Nanobody substitutions against an OmpH family protein

A glutamate on one helix stands out as the salt-bridge partner of the starting nanobody. It belongs to the target, an OmpH family outer membrane protein from Bacteroidota.

Target sequence: MKKYVAIIALIGLLGFTNASQAQIKIGYINVENVLSLMPEINKFDSILTRYQQDSINPQYASLIQTYQYKDSVYKDTLKPPPAAVKKQLEEELPQLINTIQNWQQIVNQAMEAKQNELLAPLYRKIYDAIRAVAKEKGYTHVMNKETLLVAPDADDMIAAVAAKLKLTLPKAPAAPAAK

Starting nanobody: QVQLVETGGGLVQPGGSLRLSCTASGFDIAFYSMRWVRQAPGKGLEWLSGINPAGDETTYADSVKGRFTISRDNAKNTLYLQMNSLQPDDTAVYFCAAGLGSGVSPILLPLLLKYWGQGTQVTVSS

Predicted complex (target, then binder):
């Protein structure tokens, strides 16, 4: 009877020691450096150029032509428009002028929105790769490299994430020679 | 602190040459495409040249093609612009910029260009 009680108690102690082995392991990465290496980034220049040329710039040309036409109709003293049309033009012309005056801000907002649309799927790919590498290497947490003052070089995840995404890292710059 | 610093500007006679340097600190240019941009007095920004992160693909504006050569030394974290056959209408403040994209398209989109230098003055005058 007493021999079996001691054996059961020992097995129970071994079970408790296993339950206490949870650990925090912190990896880190510069996400923007990964983003800059993705092949989709090489297409950004052309996609954004076409978007501005095909979708944005023609709207400005149309806006200017619409304003010029409506302004000429409103100011025509030889063939004045009917009173109802003149009243409508008095409401529309200031709105067109305001849009023309703010056009650069409208373009900037549209181009930023387009850039964010192009970036979203790339960030998702990077995040998925970070999660996969964290699982493979046992990291419980992953931090932005830029927030760290000191960290072990071995916990920089960029090489493993780049490999997961089939990216080639650039060669690190040579350290300045000690003088 | 992140910065780009241009050097090598100055006064040069017509037909002369200058070499501009742009040195980065606080970030690694090997991850970015790089551009040279200028602003003449009273004018807007003019894109001049771009180079991809690896340095093996370059583009030039028609106004400088054949006279200017962009290059980079990623080991020294430095971008270069060799400017030959300078003329008075090349007088401007010259900026380097780092950003996303291949850098080989003649696009000047402020939203793509993350880092800008403060610029260096180039004056071409007799």
């Amino acid at each position: 009877m007493k021999k079996y009680v001691a054996i059961i108690a020992l097995i129970g102690l071994l079970g408790f020691t296993n339950a206490s082995q949870a650990q925090i392991k912190i990896g880190y990465i510069n996400v923007e450096n990964v983003l800059s290496l993705m092949p989709e980034i090489n297409k950004f220049d052309s996609i954004l150029t076409r978007y501005q040329q095909d979708s944005i710039n023609p709207q400005y040309a149309s806006l200017i032509q619409t304003y010029q036409y409506k302004d000429s109709v409103y100011k025509d003293t030889l063939k004045p428009p009917p009173a109802a049309v003149k009243k409508q033009l008095e409401e529309e012309l200031p709105q067109l002028i305001n849009t023309i005056q703010n056009w650069q801000q409208i373009v900037n907002q549209a181009m930023e929105a387009k850039q964010n649309e192009l970036l979203a799927p790339l960030y998702r790919k990077i995040y998925d790769a970070i999660r996969a590498v964290a699982k493979e290497k046992g990291y419980t947490h992953v931090m932005n490299k830029e927030t760290l003052l000191v960290a072990p070089d071995a916990d920089d995840m960029i090489a493993a994430v780049a490999a997961k995404l089939k990216l080639t890292l650039p060669k690190a710059p040579a350290a300045p020679a000690a003088k | 602190q992140v910065q780009l610093v241009e050097t090598g500007g100055g006064l040069v006679q017509p037909g002369g040459s200058l070499r501009l340097s742009c040195t980065a600190s606080g970030f690694d240019i090997a991850f970015y495409s790089m551009r040279w941009v200028r602003q003449a007095p009273g004018k807007g920004l003019e894109w001049l040249s771009g180079i991809n992160p690896a340095g093996d693909e370059t583009t030039y504006a028609d106004s400088v093609k054949g006279r200017f050569t962009i290059s980079r030394d990623n080991a020294k974290n430095t971008l270069y612009l060799q400017m030959n056959s300078l003329q008075p209408d090349d007088t401007a403040v010259y900026f380097c910029a780092a950003g996303l994209g291949s850098g080989v398209s003649p696009i000047l989109l402020p939203l793509l260009l993350k880092y800008w230098g403060q610029g260096t003055q180039v004056t071409v005058s007799s």

All structures and outcomes here come from computational prediction, not measurement, and real binding may differ. Numbering is sequential along each chain rather than by an antibody scheme. Every substitution is in the binder and is made on the baseline, the best design so far.

Problem: True or false: D28L with Y115H changes predicted binding very little.

Solution: True, so the baseline stays. In CDR1, Leu28 rests against target Pro173, whereas Asp28 has no steady contact, and binder Tyr32 gains a hydrogen bond to target Glu32. CDR3 position 115 has no lasting partner with either side chain.

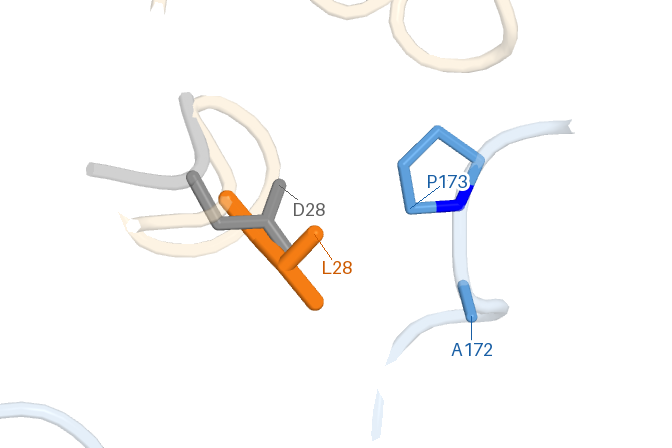
D28L near target Ala172 and Pro173, with the old side chain gray, the new one orange and target residues blue. The close-ups each come from a single predicted structure, whose polar contacts are dashed; only those that persist from model to model count as bonds in the text.

Problem: Does predicted binding go down after L109N?

Solution: No, it stays level, and the mutant is set aside. In CDR3, Leu109 touches target Leu48 and Met111, while asparagine keeps only Leu48. The Met111 contact therefore seems dispensable here.

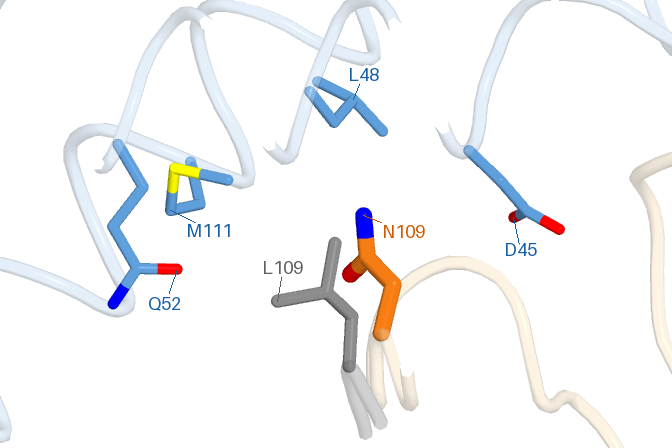
L109N with target Asp45, Leu48, Gln52 and Met111.

Problem: Can the D28S mutant be expected to out-bind the baseline?

Solution: No, it ties and is not kept. Serine removes an unpartnered charge and merely grazes target Ala175 and Pro176.

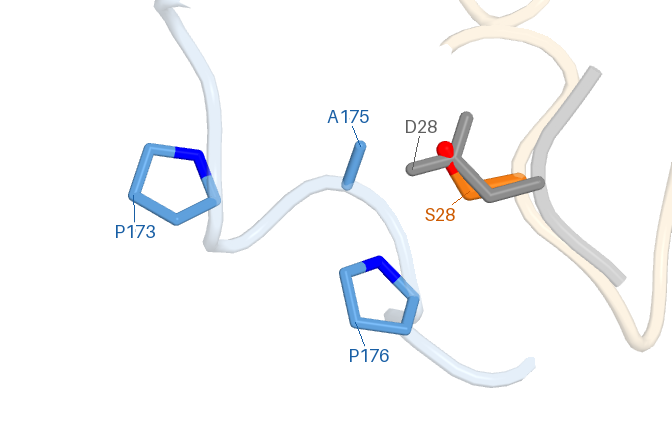
D28S with target Pro173, Ala175 and Pro176.

Problem: Is the target predicted to be bound less tightly after D28G with L111I?

Solution: Yes, less tightly, so both are dropped. In CDR3, Leu111 lies against target Glu112 and Gln115, while binder Asp28 has no steady partner. The mutant cannot be placed reliably. Isoleucine's branching near the backbone may fit poorly, or glycine may loosen CDR1; the effects cannot be separated.

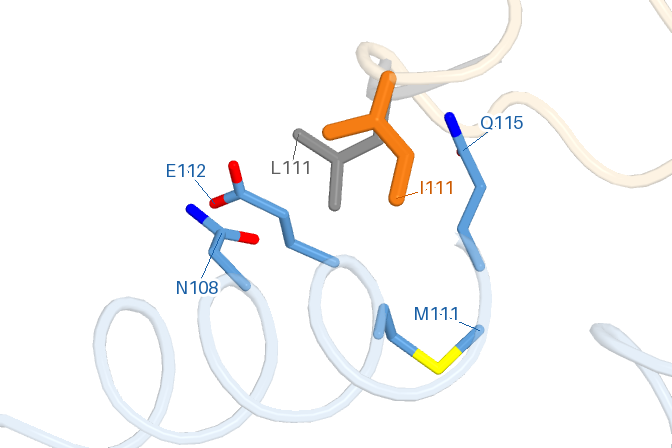
L111I with target Asn108, Met111, Glu112 and Gln115.

Problem: Is modelled binding lower or higher after G101N?

Solution: Lower, so glycine stays. Gly101 in CDR3 only brushes target Ile41 and Asp45, and the mutant's placement is uncertain. The loop may need glycine's small size or backbone freedom.

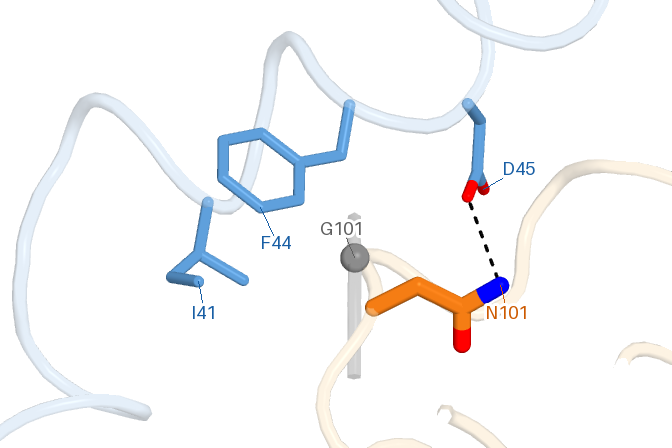
G101N with target Ile41, Phe44 and Asp45.

Problem: True or false: F31I makes little difference to computed binding.

Solution: False; it deteriorates sharply, and the mutant is discarded. Phe31 in CDR1 nestles among target Asn33, Leu37, Ile158 and Pro170, and its backbone hydrogen-bonds to target Ser36. Isoleucine yields no dependable pose, perhaps because it cannot fill the space of a broad, flat ring.

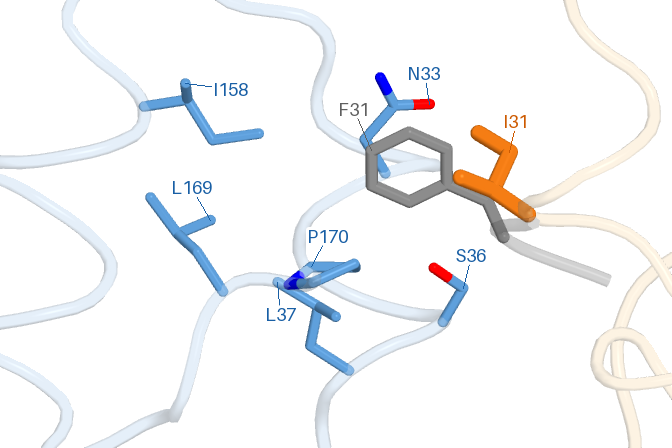
F31I with target Asn33, Leu37, Ile158 and Pro170.

Problem: Does predicted binding fall after F31L with S102K?

Solution: Yes, it falls steeply, and neither is kept. The mutant, whose pose is unresolved, lacks both the Phe31 ring and CDR3 Ser102, which touches target Asn42 and hydrogen-bonds to target Asp45. Losing the ring is again a plausible cause, but the long lysine may contribute.

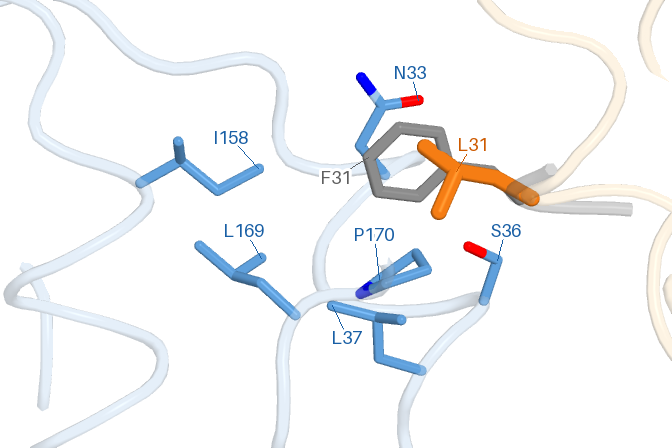
F31L with target Asn33, Leu37, Ile158 and Pro170.

Problem: Can I107D out-bind the baseline in the prediction?

Solution: Yes, it can, and it becomes the baseline. Ile107 in CDR3 leans on target Thr49, whereas aspartate has no stable contact. The contacts do not explain the gain, though a charged side chain may be more comfortable facing water.

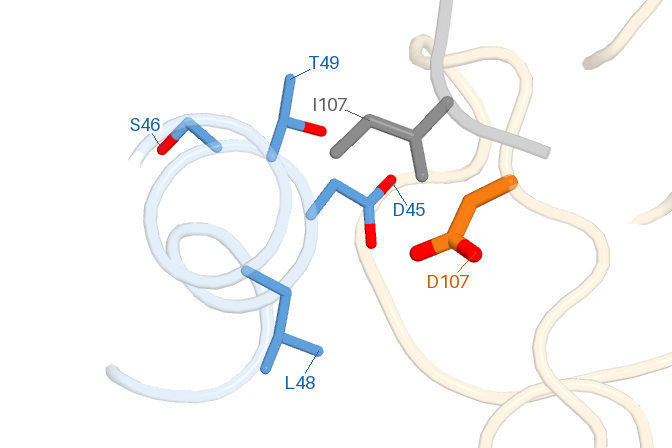
I107D with target Asp45, Ser46, Leu48 and Thr49.

Problem: Is the target expected to be held less tightly after G103S?

Solution: No, more tightly, so Ser103 is carried forward. The pose shifts, and this CDR3 position's backbone hydrogen bond moves from target Asp45 to Asn42. Binder Ser102 trades its Asp45 bond and Asn42 packing for a backbone bond to Asn42, and binder Ser105 leaves Asp45. Target Ser36 gains packing from binder Tyr32 and a bond from the backbone of binder Gly101. The benefit probably reflects this broader reseating.

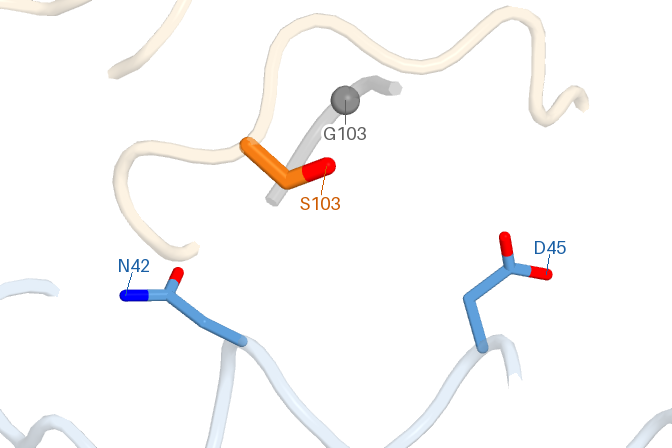
G103S with target Asn42 and Asp45.

Problem: Is computed binding lower or higher after L109N with K114R?

Solution: Higher, and both join the baseline. Asn109 keeps leucine's contact with target Leu48 and adds a backbone hydrogen bond to target Asp45. In CDR3, Arg114 preserves lysine's salt bridge to target Glu32 and also hydrogen-bonds to target Tyr123, as suits its longer, forked side chain. Binder Val2 now touches target Glu146, and binder Tyr32 packs against target Asn33 and bonds to its backbone. The earlier L109N tie hints that arginine matters more, but the baseline has since changed.

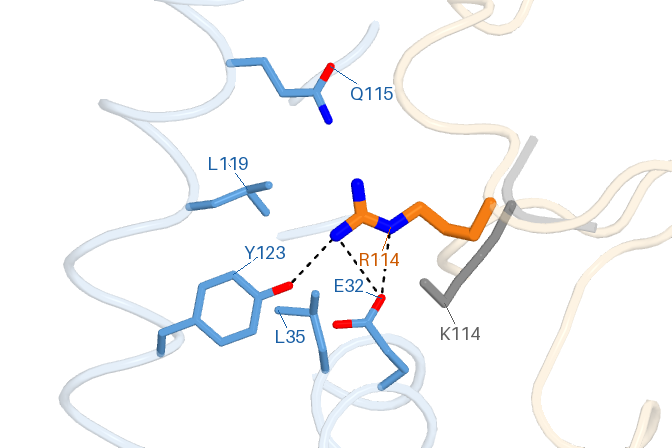
K114R with target Glu32, Leu35, Leu119 and Tyr123.

Problem: True or false: L108I leaves modelled binding nearly unchanged.

Solution: True, so leucine remains. Either isomer at this CDR3 position rests on target Asp45. Binder Gly101 gains a backbone-to-backbone bond with target Ser36, while binder Val2 loses target Glu146.

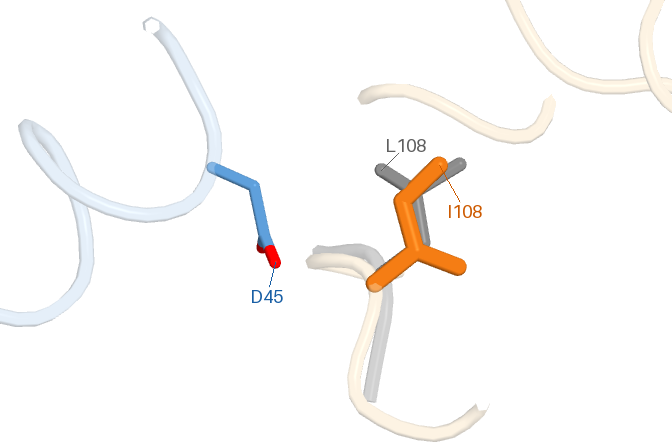
L108I with target Asp45.

Problem: Does predicted binding drop after D56S?

Solution: No, it holds level, and the baseline stands. Neither side chain at this CDR2 position steadily engages the target. Binder Val2 loses target Glu146 and binder Tyr32 loses its bond to the backbone of target Asn33, at no evident cost.

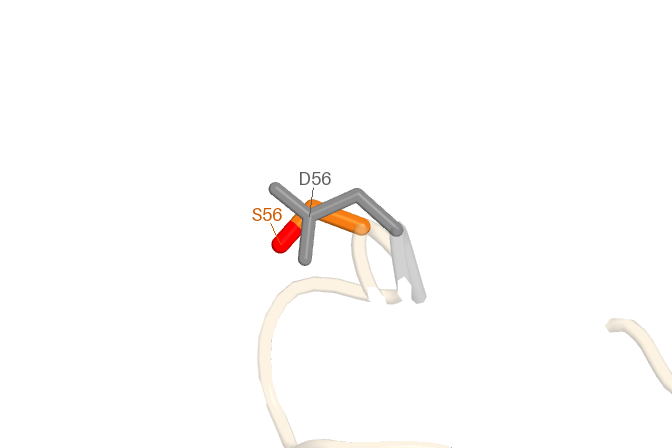
D56S, with no target residue near enough to draw.

Problem: Can the L100N mutant be expected to out-bind the baseline?

Solution: No, it falls short and is dropped. Leu100 in CDR3 sits against target Leu35, Ser36 and Ile41. Asparagine retains only Ile41, suggesting that a polar amide suits this largely hydrophobic patch poorly. Binder Asp107 also moves against the like-charged target Asp45, and binder Val2 and Tyr32 lose contacts.

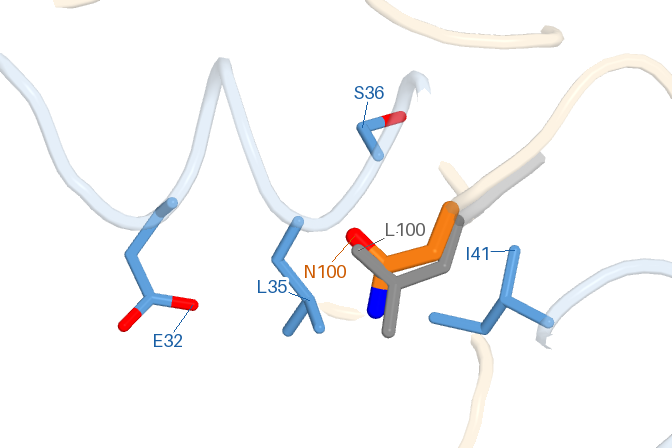
L100N with target Glu32, Leu35, Ser36 and Ile41.

Problem: Is the target predicted to be bound less tightly after L108T with R114F?

Solution: Yes, far less tightly, so neither is adopted. No trustworthy pose emerges. Phenylalanine cannot reproduce arginine's salt bridge to target Glu32 or its hydrogen bond to target Tyr123. That is a likely cause, although threonine may also disturb the packing of binder position 108 against target Asp45.

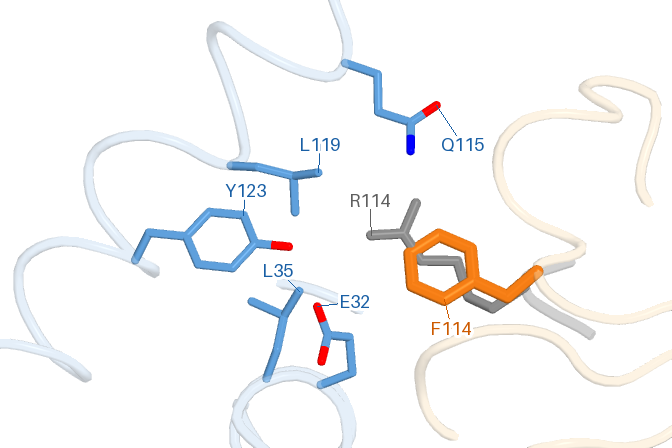
R114F with target Glu32, Leu35, Leu119 and Tyr123.

Problem: Is modelled binding lower or higher after Y32R?

Solution: Neither; it is essentially the same, and tyrosine stays. Tyr32 in CDR1 touches target Asn33 and Ser36 and hydrogen-bonds to Asn33. Arginine still bonds to Asn33 and rests against target Glu32 instead, apparently an even exchange.

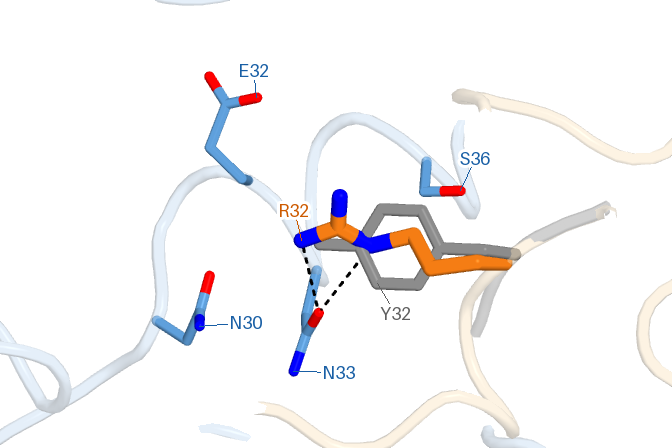
Y32R with target Asn30, Glu32, Asn33 and Ser36.

The best design overall carries G103S, I107D, L109N and K114R. Its predicted binding is far better than that of the starting nanobody, and its interface is modelled with moderate confidence.

Final nanobody: QVQLVETGGGLVQPGGSLRLSCTASGFDIAFYSMRWVRQAPGKGLEWLSGINPAGDETTYADSVKGRFTISRDNAKNTLYLQMNSLQPDDTAVYFCAAGLGSSVSPDLNPLLLRYWGQGTQVTVSS

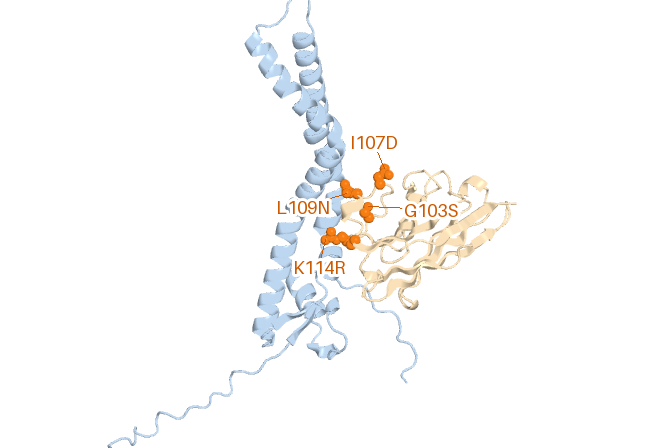
The final complex, with the target pale blue, the binder pale orange and the substituted side chains as orange spheres.

Against this target, the predictions favor an aromatic ring at binder position 31, among target Leu37, Ile158, Leu169 and Pro170, and a hydrophobic leucine at binder position 100, against target Leu35 and Ile41. They favor binder Arg114, linking target Glu32 and Tyr123, in combination with binder Asn109. Elsewhere in CDR3 they prefer glycine at 101, serine at 103 and aspartate at 107. Binder Ser102, bonded to target Asn42, and binder Leu111, lying along target Met111, Glu112 and Gln115, look worth keeping, although neither is tested alone.

Binder positions 28, 32, 56, 108 and 115 each tolerate some change without predicted gain. The changes to avoid, on these predictions, are an aliphatic replacement for the ring at 31, asparagine at 100 or 101, and probably loss of the positive charge at 114.